The target is a DUF3168 domain-containing protein from Bacilli.

Target sequence: MDILDMIYNALIADDYINTQASGRIKFYQYPETGDMTGPYIVIDPIDSPTPANFADDTWIKIDYFLQIDVWSNDRKLSEQLADKVRDVMWHQFGFKQTSGPKEYDNGVFRDARRYRGSLYREDFINL

Starting nanobody, numbered sequentially along the chain: EVQLVESGGGVVQPGGSLRLSCVASRINFRYFNMAWYRQTPGNQRDWLATIFVGDPDDYADSVKGRFTVSRDNAKNTVYLQMNSLRPEDTALYYCRDINTNYWGQGTLVTVSS

The two are predicted to dock like this:
């Protein structure tokens, strides 16, 4: 189960996010040569996934901790798009926003929200 | 690849009820969060409800009290029970899990007199 691909697919499946950030959703960092003519999104794992919900000396879930940045030169658009990302993370994964610092640098607003949640292990699912 | 097939849509008068089904083609169905969405013509898809594994179900305010989700893990099926239907509930209805990479065909619900 590749969590980055799953989040990416969930985000582009949302019509609003896809309309606003069309082709501008990347993992880890946004490339210097990337399209910046509209808002862009970076999905960045903070920690390695960790075992959760131990049963019989094993675990059945994995805990995730990720950051999803929304960048825009329009402050309100960055917040609106980040709110929609938050909703997708909750509705699809049950991941909760744990923090959400905002930054401004050289005309670009960054909404940097962090998300935490758990999913069942892939190998447990495929038994 | 996971396949999810929605069914049970149809034409119903206002105030009526329908039950939609979503059948999954995977063995370990019971370990997936499952969600229902709908799309009206010319509009974006709206989230309706999620069945979480191990957590209480959650509903959008627009359907809370009228729609109920449930699952039958033995049949790999999720249901959406829709009561007190209104014309504005007319839409294509879709189900998803976290492994679905695309939108399917959906099942059409039409509420009209």
């Amino acid at each position: 189960m590749d969590i980055l691909d799953m989040i990416y697919n969930a985000l582009i499946a949302d019509d609003y996010i896809n309309t606003q950030a069309s082709g501008r959703i990347k993992f880890y960092q946004y490339p210097e040569t990337g399209d910046m003519t509209g808002p862009y999104i970076v999905i960045d794992p903070i920690d390695s996934p960790t075992p959760a919900n131990f049963a019989d000396d094993t675990w059945i879930k994995i805990d995730y901790f990720l950051q999803i940045d929304v960048w825009s030169n329009d402050r309100k658009l960055s917040e609106q798009l980040a709110d929609k990302v938050r909703d997708v993370m909750w509705h699809q994964f049950g991941f909760k926003q744990t923090s959400g610092p905002k930054e401004y640098d050289n005309g670009v607003f960054r909404d940097a929200r962090r998300y935490r949640g758990s999913l069942y292990r892939e190998d447990f699912i495929n038994l | 690849e996971v396949q999810l097939v929605e069914s049970g849509g149809g034409v119903v008068q206002p105030g009526g009820s329908l039950r939609l089904s979503c059948v999954a083609s995977r063995i370990n169905f019971r370990y997936f969060n499952m969600a229902w969405y709908r799309q009206t013509p010319g509009n974006q898809r709206d989230w309706l409800a999620t069945i979480f594994v191990g957590d209480p179900d959650d509903y959008a305010d627009s359907v809370k009290g009228r729609f109920t989700v449930s699952r039958d893990n033995a049949k790999n099926t999720v249901y959406l029970q829709m009561n007190s239907l209104r014309p504005e509930d007319t839409a294509l209805y879709y189900c998803r899990d976290i492994n679905t990479n695309y939108w399917g065909q959906g099942t059409l619900v039409t509420v009209s007199s």

Every structure and binding effect here is computed rather than measured.

What does D97V, in CDR3, do to the starting design?

Prediction: The variant is a far poorer predicted binder, with no reliable placement on the target. The binder's Asp97 makes no lasting target contact, so the interface does not explain this. Aspartate may help shape the loop.

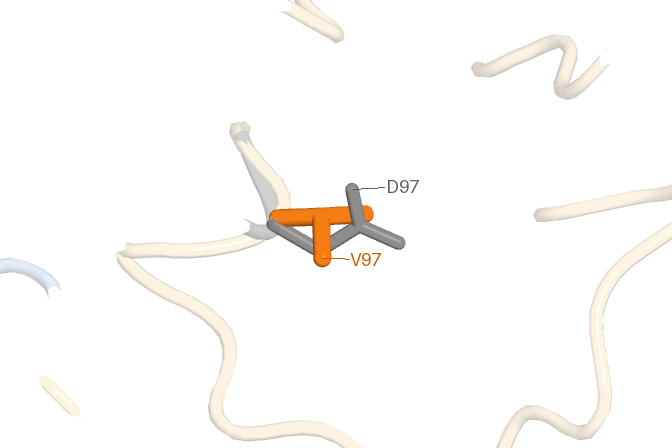
D97V overlaid on the earlier pose, with the old side chain gray, the new one orange and no target residue (blue in other close-ups) near enough to draw. In every panel, a dashed line is a polar contact in that particular model; the discussion ignores those that don't recur across predictions.

How does the starting design take F52Y, in CDR2?

Prediction: The calculation strongly disfavors it and finds no convincing binding position. The binder's Phe52 rests on target Gly94, and an added hydroxyl may fit poorly in this arrangement.

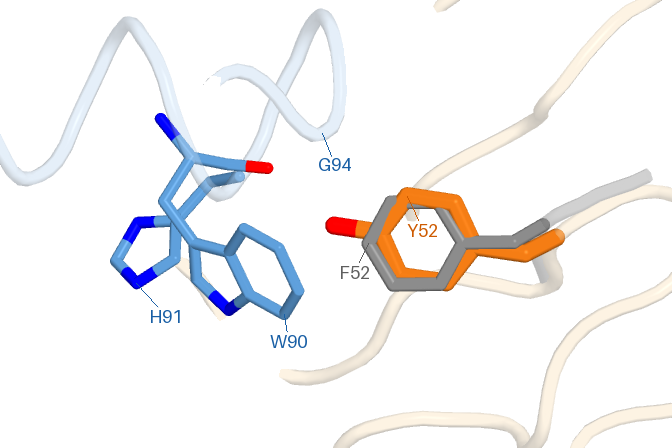
F52Y overlaid on the earlier pose, beside target Trp90, His91 and Gly94.

What happens with Y31R + F52R + R96W, one mutation in each CDR?

Prediction: The modelled interaction gets stronger, and this variant becomes the template. The binder's Tyr31 lay against target Tyr120, Phe124 and Ile125, whereas Arg31 only grazes Glu122, Ile125 and Asn126. Arg52 trades packing on target Gly94 for a hydrogen bond to the Trp90 backbone. Trp96 extends arginine's contact with target Ala13 to Asn9 and Ala10, a helical patch whose small side chains could suit a broad ring. This step cannot divide the credit among the mutations.

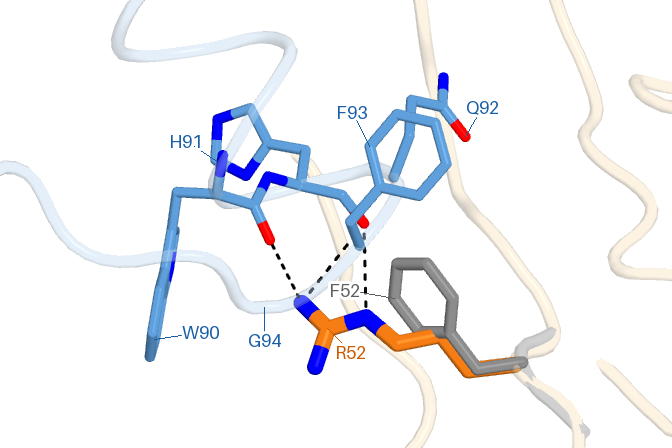
F52R, with the old binder overlaid on the new pose, near target Trp90, His91, Gln92, Phe93 and Gly94.

Does N101D, in CDR3, change the picture?

Prediction: Binding is less likely, by the model. The binder's Asn101 packs against target Asn9 and Ile12, while aspartate keeps only Asn9. The backbone hydrogen bond from binder Ile98 to Asn9 also disappears, suggesting that the charge unsettles the loop.

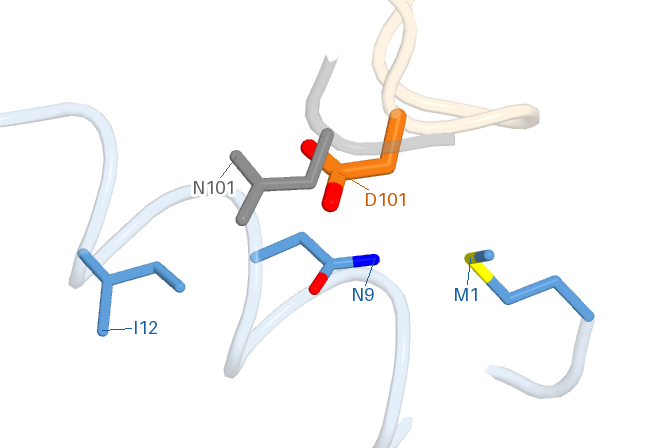
N101D with target Met1, Asn9 and Ile12.

What follows from T50L, in CDR2?

Prediction: This is a much poorer predicted binder, lacking a dependable pose. The template's Thr50 both touches and hydrogen-bonds to target Gln92. Leucine is larger and has no hydroxyl, so it probably crowds the site while removing a polar partner.

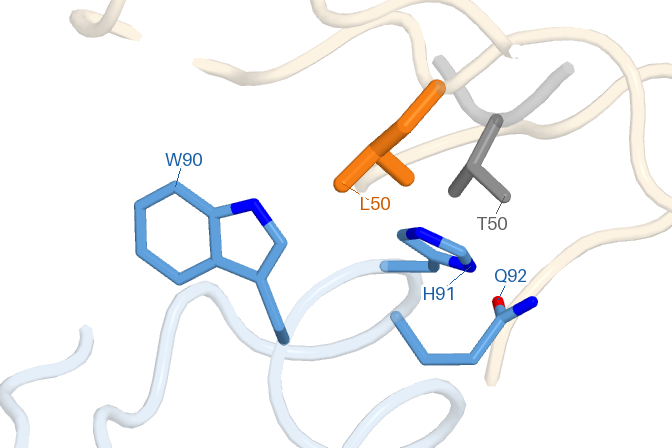
T50L with target Trp90, His91 and Gln92.

How does W96F, in CDR3, compare with the template?

Prediction: It is heavily disfavored by the calculation, which cannot place it with confidence. The binder's Trp96 covers target Asn9, Ala10 and Ala13. Being aromatic seems insufficient here, perhaps because a single ring spans too little of the helix.

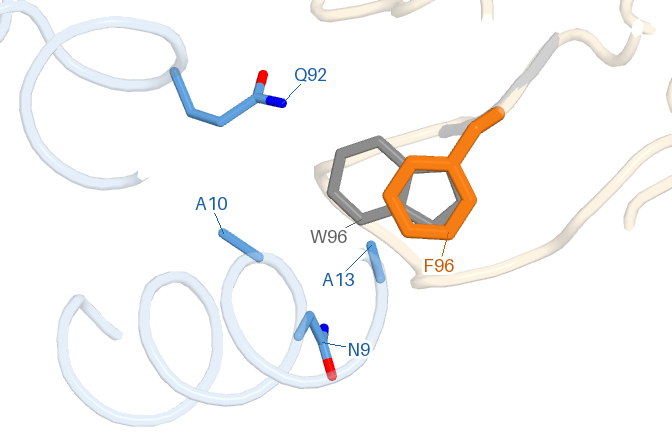
W96F overlaid on the earlier pose, near target Asn9, Ala10, Ala13 and Gln92.

What is the effect of R30F, in CDR1?

Prediction: The variant is a better predicted binder and takes over as the template. The binder's Arg30 touches target Asn126, but Phe30 has no steady partner. Elsewhere, binder Ile98 gains packing on target Met6. Any benefit appears indirect, as the contacts at position 30 do not account for it.

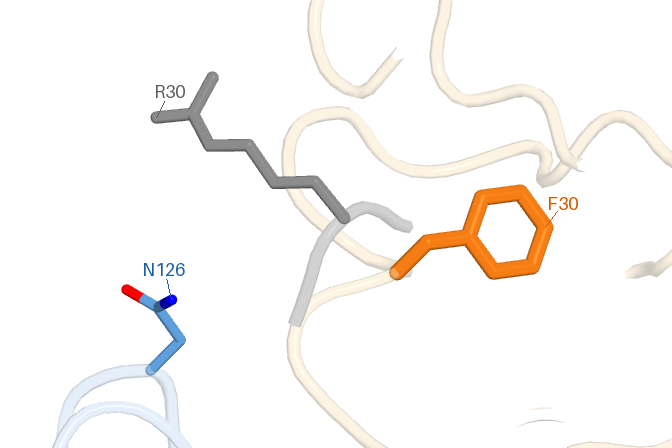
R30F beside target Asn126.

What about D55Q, in CDR2?

Prediction: The calculation favors it, and it is carried forward in the template. The binder's Asp55 forms a salt bridge with target Lys61, while the longer, neutral Gln55 hydrogen-bonds to the Phe93 backbone. Binder Phe32 also comes to rest on target Leu119. Together these contacts may seat the binder better than the charge pair does.

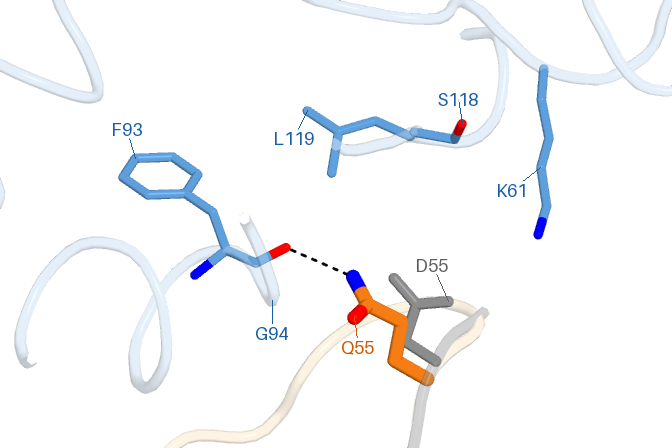
D55Q among target Lys61, Phe93, Gly94, Ser118 and Leu119.

How does R52F, restoring the original CDR2 residue, fare?

Prediction: The modelled interaction gets weaker. The binder's Arg52 hydrogen-bonds to the target's Trp90 backbone and leans on Gln92, whereas phenylalanine packs on Trp90 and Gly94. The pose shifts, separating binder Phe32 from target Met1 and Leu119 and breaking binder Thr50's hydrogen bond to Gln92. New contacts form, but arginine seems to support the preferable arrangement.

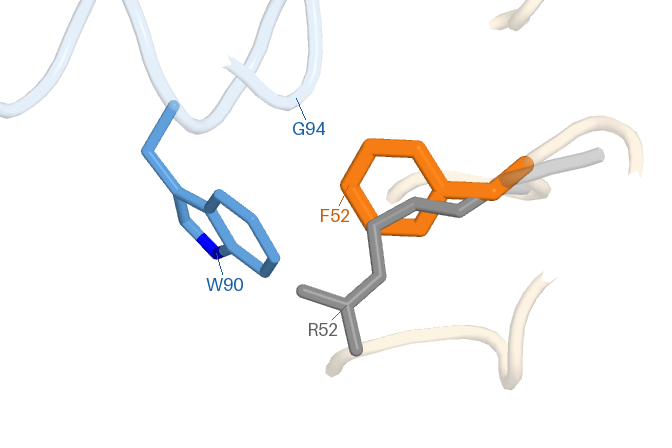
R52F, with the old binder overlaid on the new pose, near target Trp90 and Gly94.

What does I98A do in CDR3?

Prediction: It gives a poorer predicted binder. Alanine keeps the backbone hydrogen bond to target Asn9 and the contact with Phe93, but loses isoleucine's packing on Met6 and Ala10. Binder Phe32 also leaves target Met6 and Leu119. The branched side chain probably fills space that holds this hydrophobic cluster together.

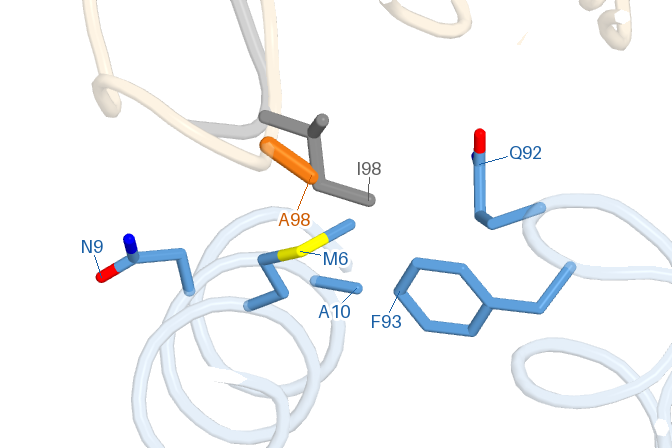
I98A with target Met6, Asn9, Ala10, Gln92 and Phe93.

How does the template respond to G54D, in CDR2?

Prediction: By the model, it becomes far less likely to bind. The binder's Gly54 only brushes target Tyr120, while Asp54 packs against Lys61 and forms a salt bridge with it. However, binder Phe32 loses target Met1 and Leu119, and binder Arg52 loses Gln92. The new side chain may pull or stiffen the loop away from more useful contacts.

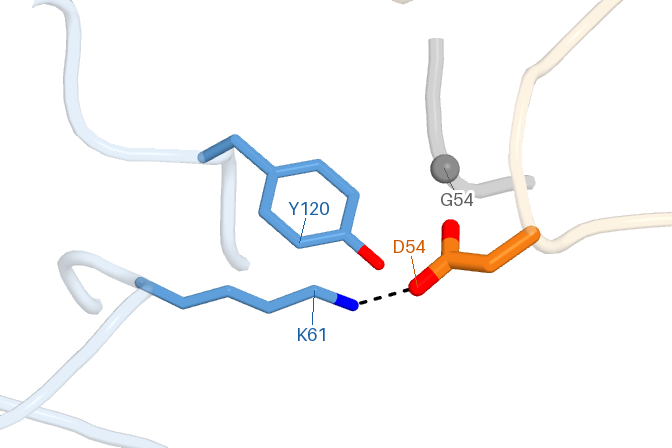
G54D with target Lys61 and Tyr120.

What comes of W96R, returning to the starting residue in CDR3?

Prediction: The modelled interaction gets much weaker, and no trustworthy pose emerges. A flexible, charged arginine seems a poor substitute for the binder's flat Trp96 ring over target Asn9, Ala10 and Ala13. The starting design does accommodate arginine, so the surrounding residues likely matter too.

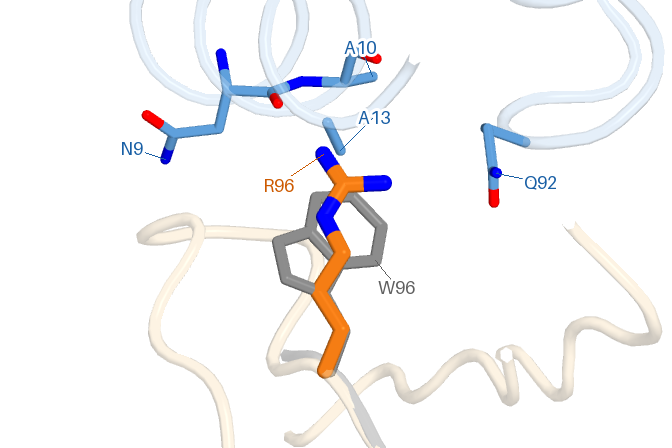
W96R overlaid on the earlier pose, near target Asn9, Ala10, Ala13 and Gln92.

Where does R31W, in CDR1, leave the design?

Prediction: Predicted binding is about the same, and the template is kept. The binder's Arg31, which in this template forms a salt bridge with target Glu122, gives way to a ring against Ile125 and Asn126. The two kinds of contact appear roughly interchangeable.

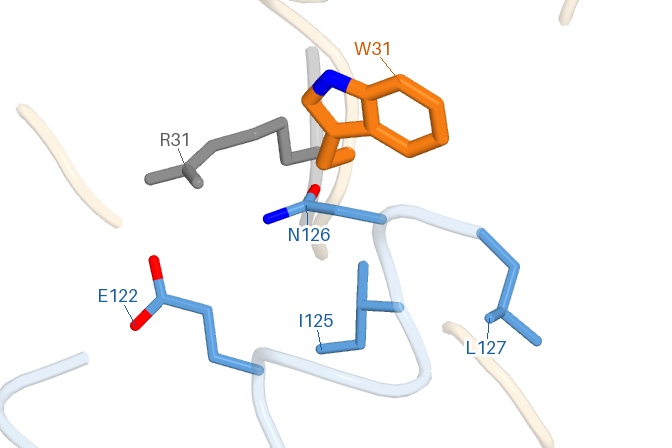
R31W with target Glu122, Ile125, Asn126 and Leu127.

What is the result of N99D, in CDR3?

Prediction: The variant is far less likely to bind, by the model, and has no credible pose. The binder's Asn99 makes only glancing contact with target Met1, Asp2, Met6 and Asn9. A negative charge near Asp2 could be repelled, although such light contacts leave the cause uncertain.

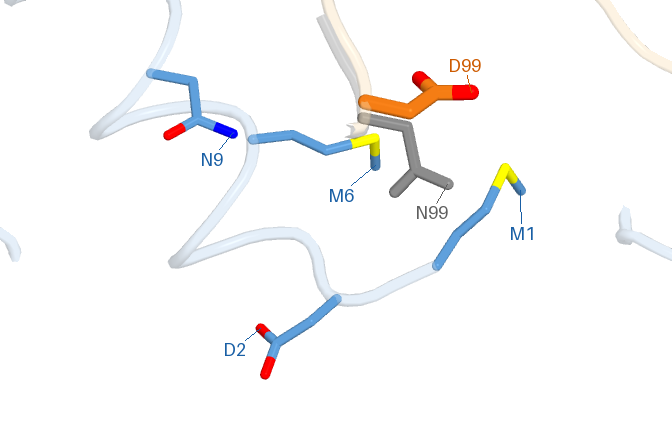
N99D overlaid on the earlier pose, near target Met1, Asp2, Met6 and Asn9.

Does the neighboring T100K make a difference?

Prediction: The calculation is essentially indifferent, so the template stays. Threonine and lysine alike merely skim target Asn9, though binder Val53 loses its contact with target Ile125. Position 100 probably has room for a longer side chain.

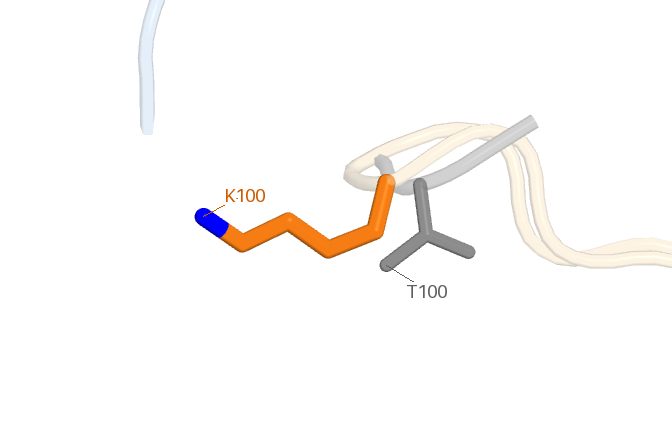
T100K, with no target residue near enough to draw.

How do R31F + G54D + W96R work together across the CDRs?

Prediction: They make a far poorer predicted binder. The binder's Phe31 exchanges the salt bridge to target Glu122 for packing on Tyr120 and Phe124. Asp54 pairs with target Lys61 and presses on Tyr120, which glycine only brushed. Arg96 makes faint contacts where tryptophan packed on the helix, and binder Phe32 loses target Met1, Met6 and Leu119. G54D and W96R are each strongly disfavored alone, so the part played by R31F is unclear.

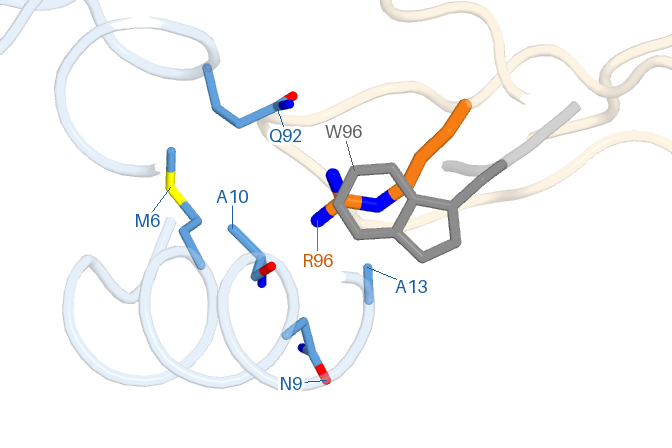
W96R with target Met6, Asn9, Ala10, Ala13 and Gln92.

What happens with D58N, in CDR2?

Prediction: The modelled interaction weakens. Asparagine still touches target His91 but loses the hydrogen bond made by the binder's Asp58. Since the side chains are similar in size, the carboxylate is probably the better partner for histidine.

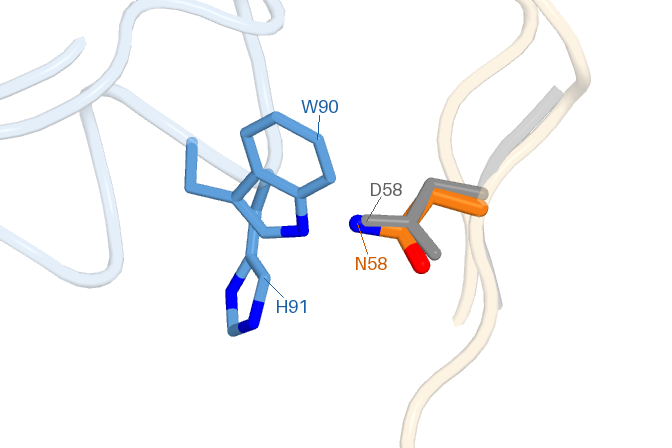
D58N with target Trp90 and His91.

What is the outcome of R52Y + V53I + N101I, in CDR2 and CDR3?

Prediction: The calculation strongly disfavors the combination. The binder's Tyr52 keeps the hydrogen bond to the target's Trp90 backbone and adds one to its side chain, but packs on Trp90 and Gly94 instead of Gln92. Ile53 meets target Tyr120 where valine met Ile125, and Ile101 has only a trace of asparagine's contact with target Asn9. The pose shifts, and binder Phe32 loses target Met1, Met6 and Leu119. No single mutation can be blamed, but bonding to Trp90 evidently does not suffice.

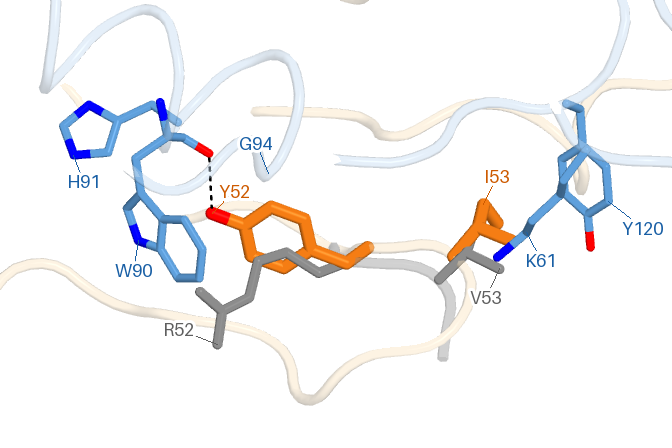
R52Y and V53I, with the old binder overlaid on the new pose, near target Lys61, Trp90, His91, Gly94 and Tyr120.

The best design overall carries R30F + Y31R + F52R + D55Q + R96W. It is a far better predicted binder than the start, with a confidently modelled interface.

Final sequence: EVQLVESGGGVVQPGGSLRLSCVASRINFFRFNMAWYRQTPGNQRDWLATIRVGQPDDYADSVKGRFTVSRDNAKNTVYLQMNSLRPEDTALYYCWDINTNYWGQGTLVTVSS

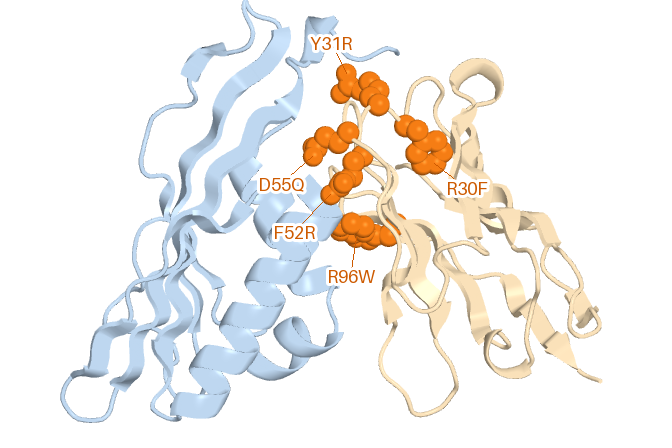
The final complex, with the target pale blue, the binder pale orange and the side chains that differ from the start as orange spheres.

On the target's helix from Met6 to Ala13, the predictions favor a broad tryptophan at binder position 96 and a bulky hydrophobic isoleucine at 98, which also reaches target Phe93. Binder Phe32 lies against target Met1, Met6, Leu119 and Ile125. It is never mutated, but several poorer predicted binders lose some of these contacts.

Along target Trp90 to Phe93, the predictions favor polar partners from the binder: a small hydroxyl at 50 for Gln92, arginine at 52 and glutamine at 55 for the backbone, and aspartate at 58 for His91. Binder Asn33 and Tyr37 also hydrogen-bond to Gln92, while framework Gln44, Arg45, Trp47 and Trp103 supply contacts with target Asp15, His91 and Ala13, all untested by mutation. Binder positions 31 and 100 allow some variation, and phenylalanine is preferred to arginine at 30 without a clear contact to explain it.

In the binder, the calculations argue against aspartate at 54, 99 or 101, phenylalanine or tyrosine at 52, leucine at 50, valine at 97 and smaller side chains at 96 or 98. Designs with a salt bridge to target Lys61 also fare worse in the model, so a new contact is best judged alongside those it displaces.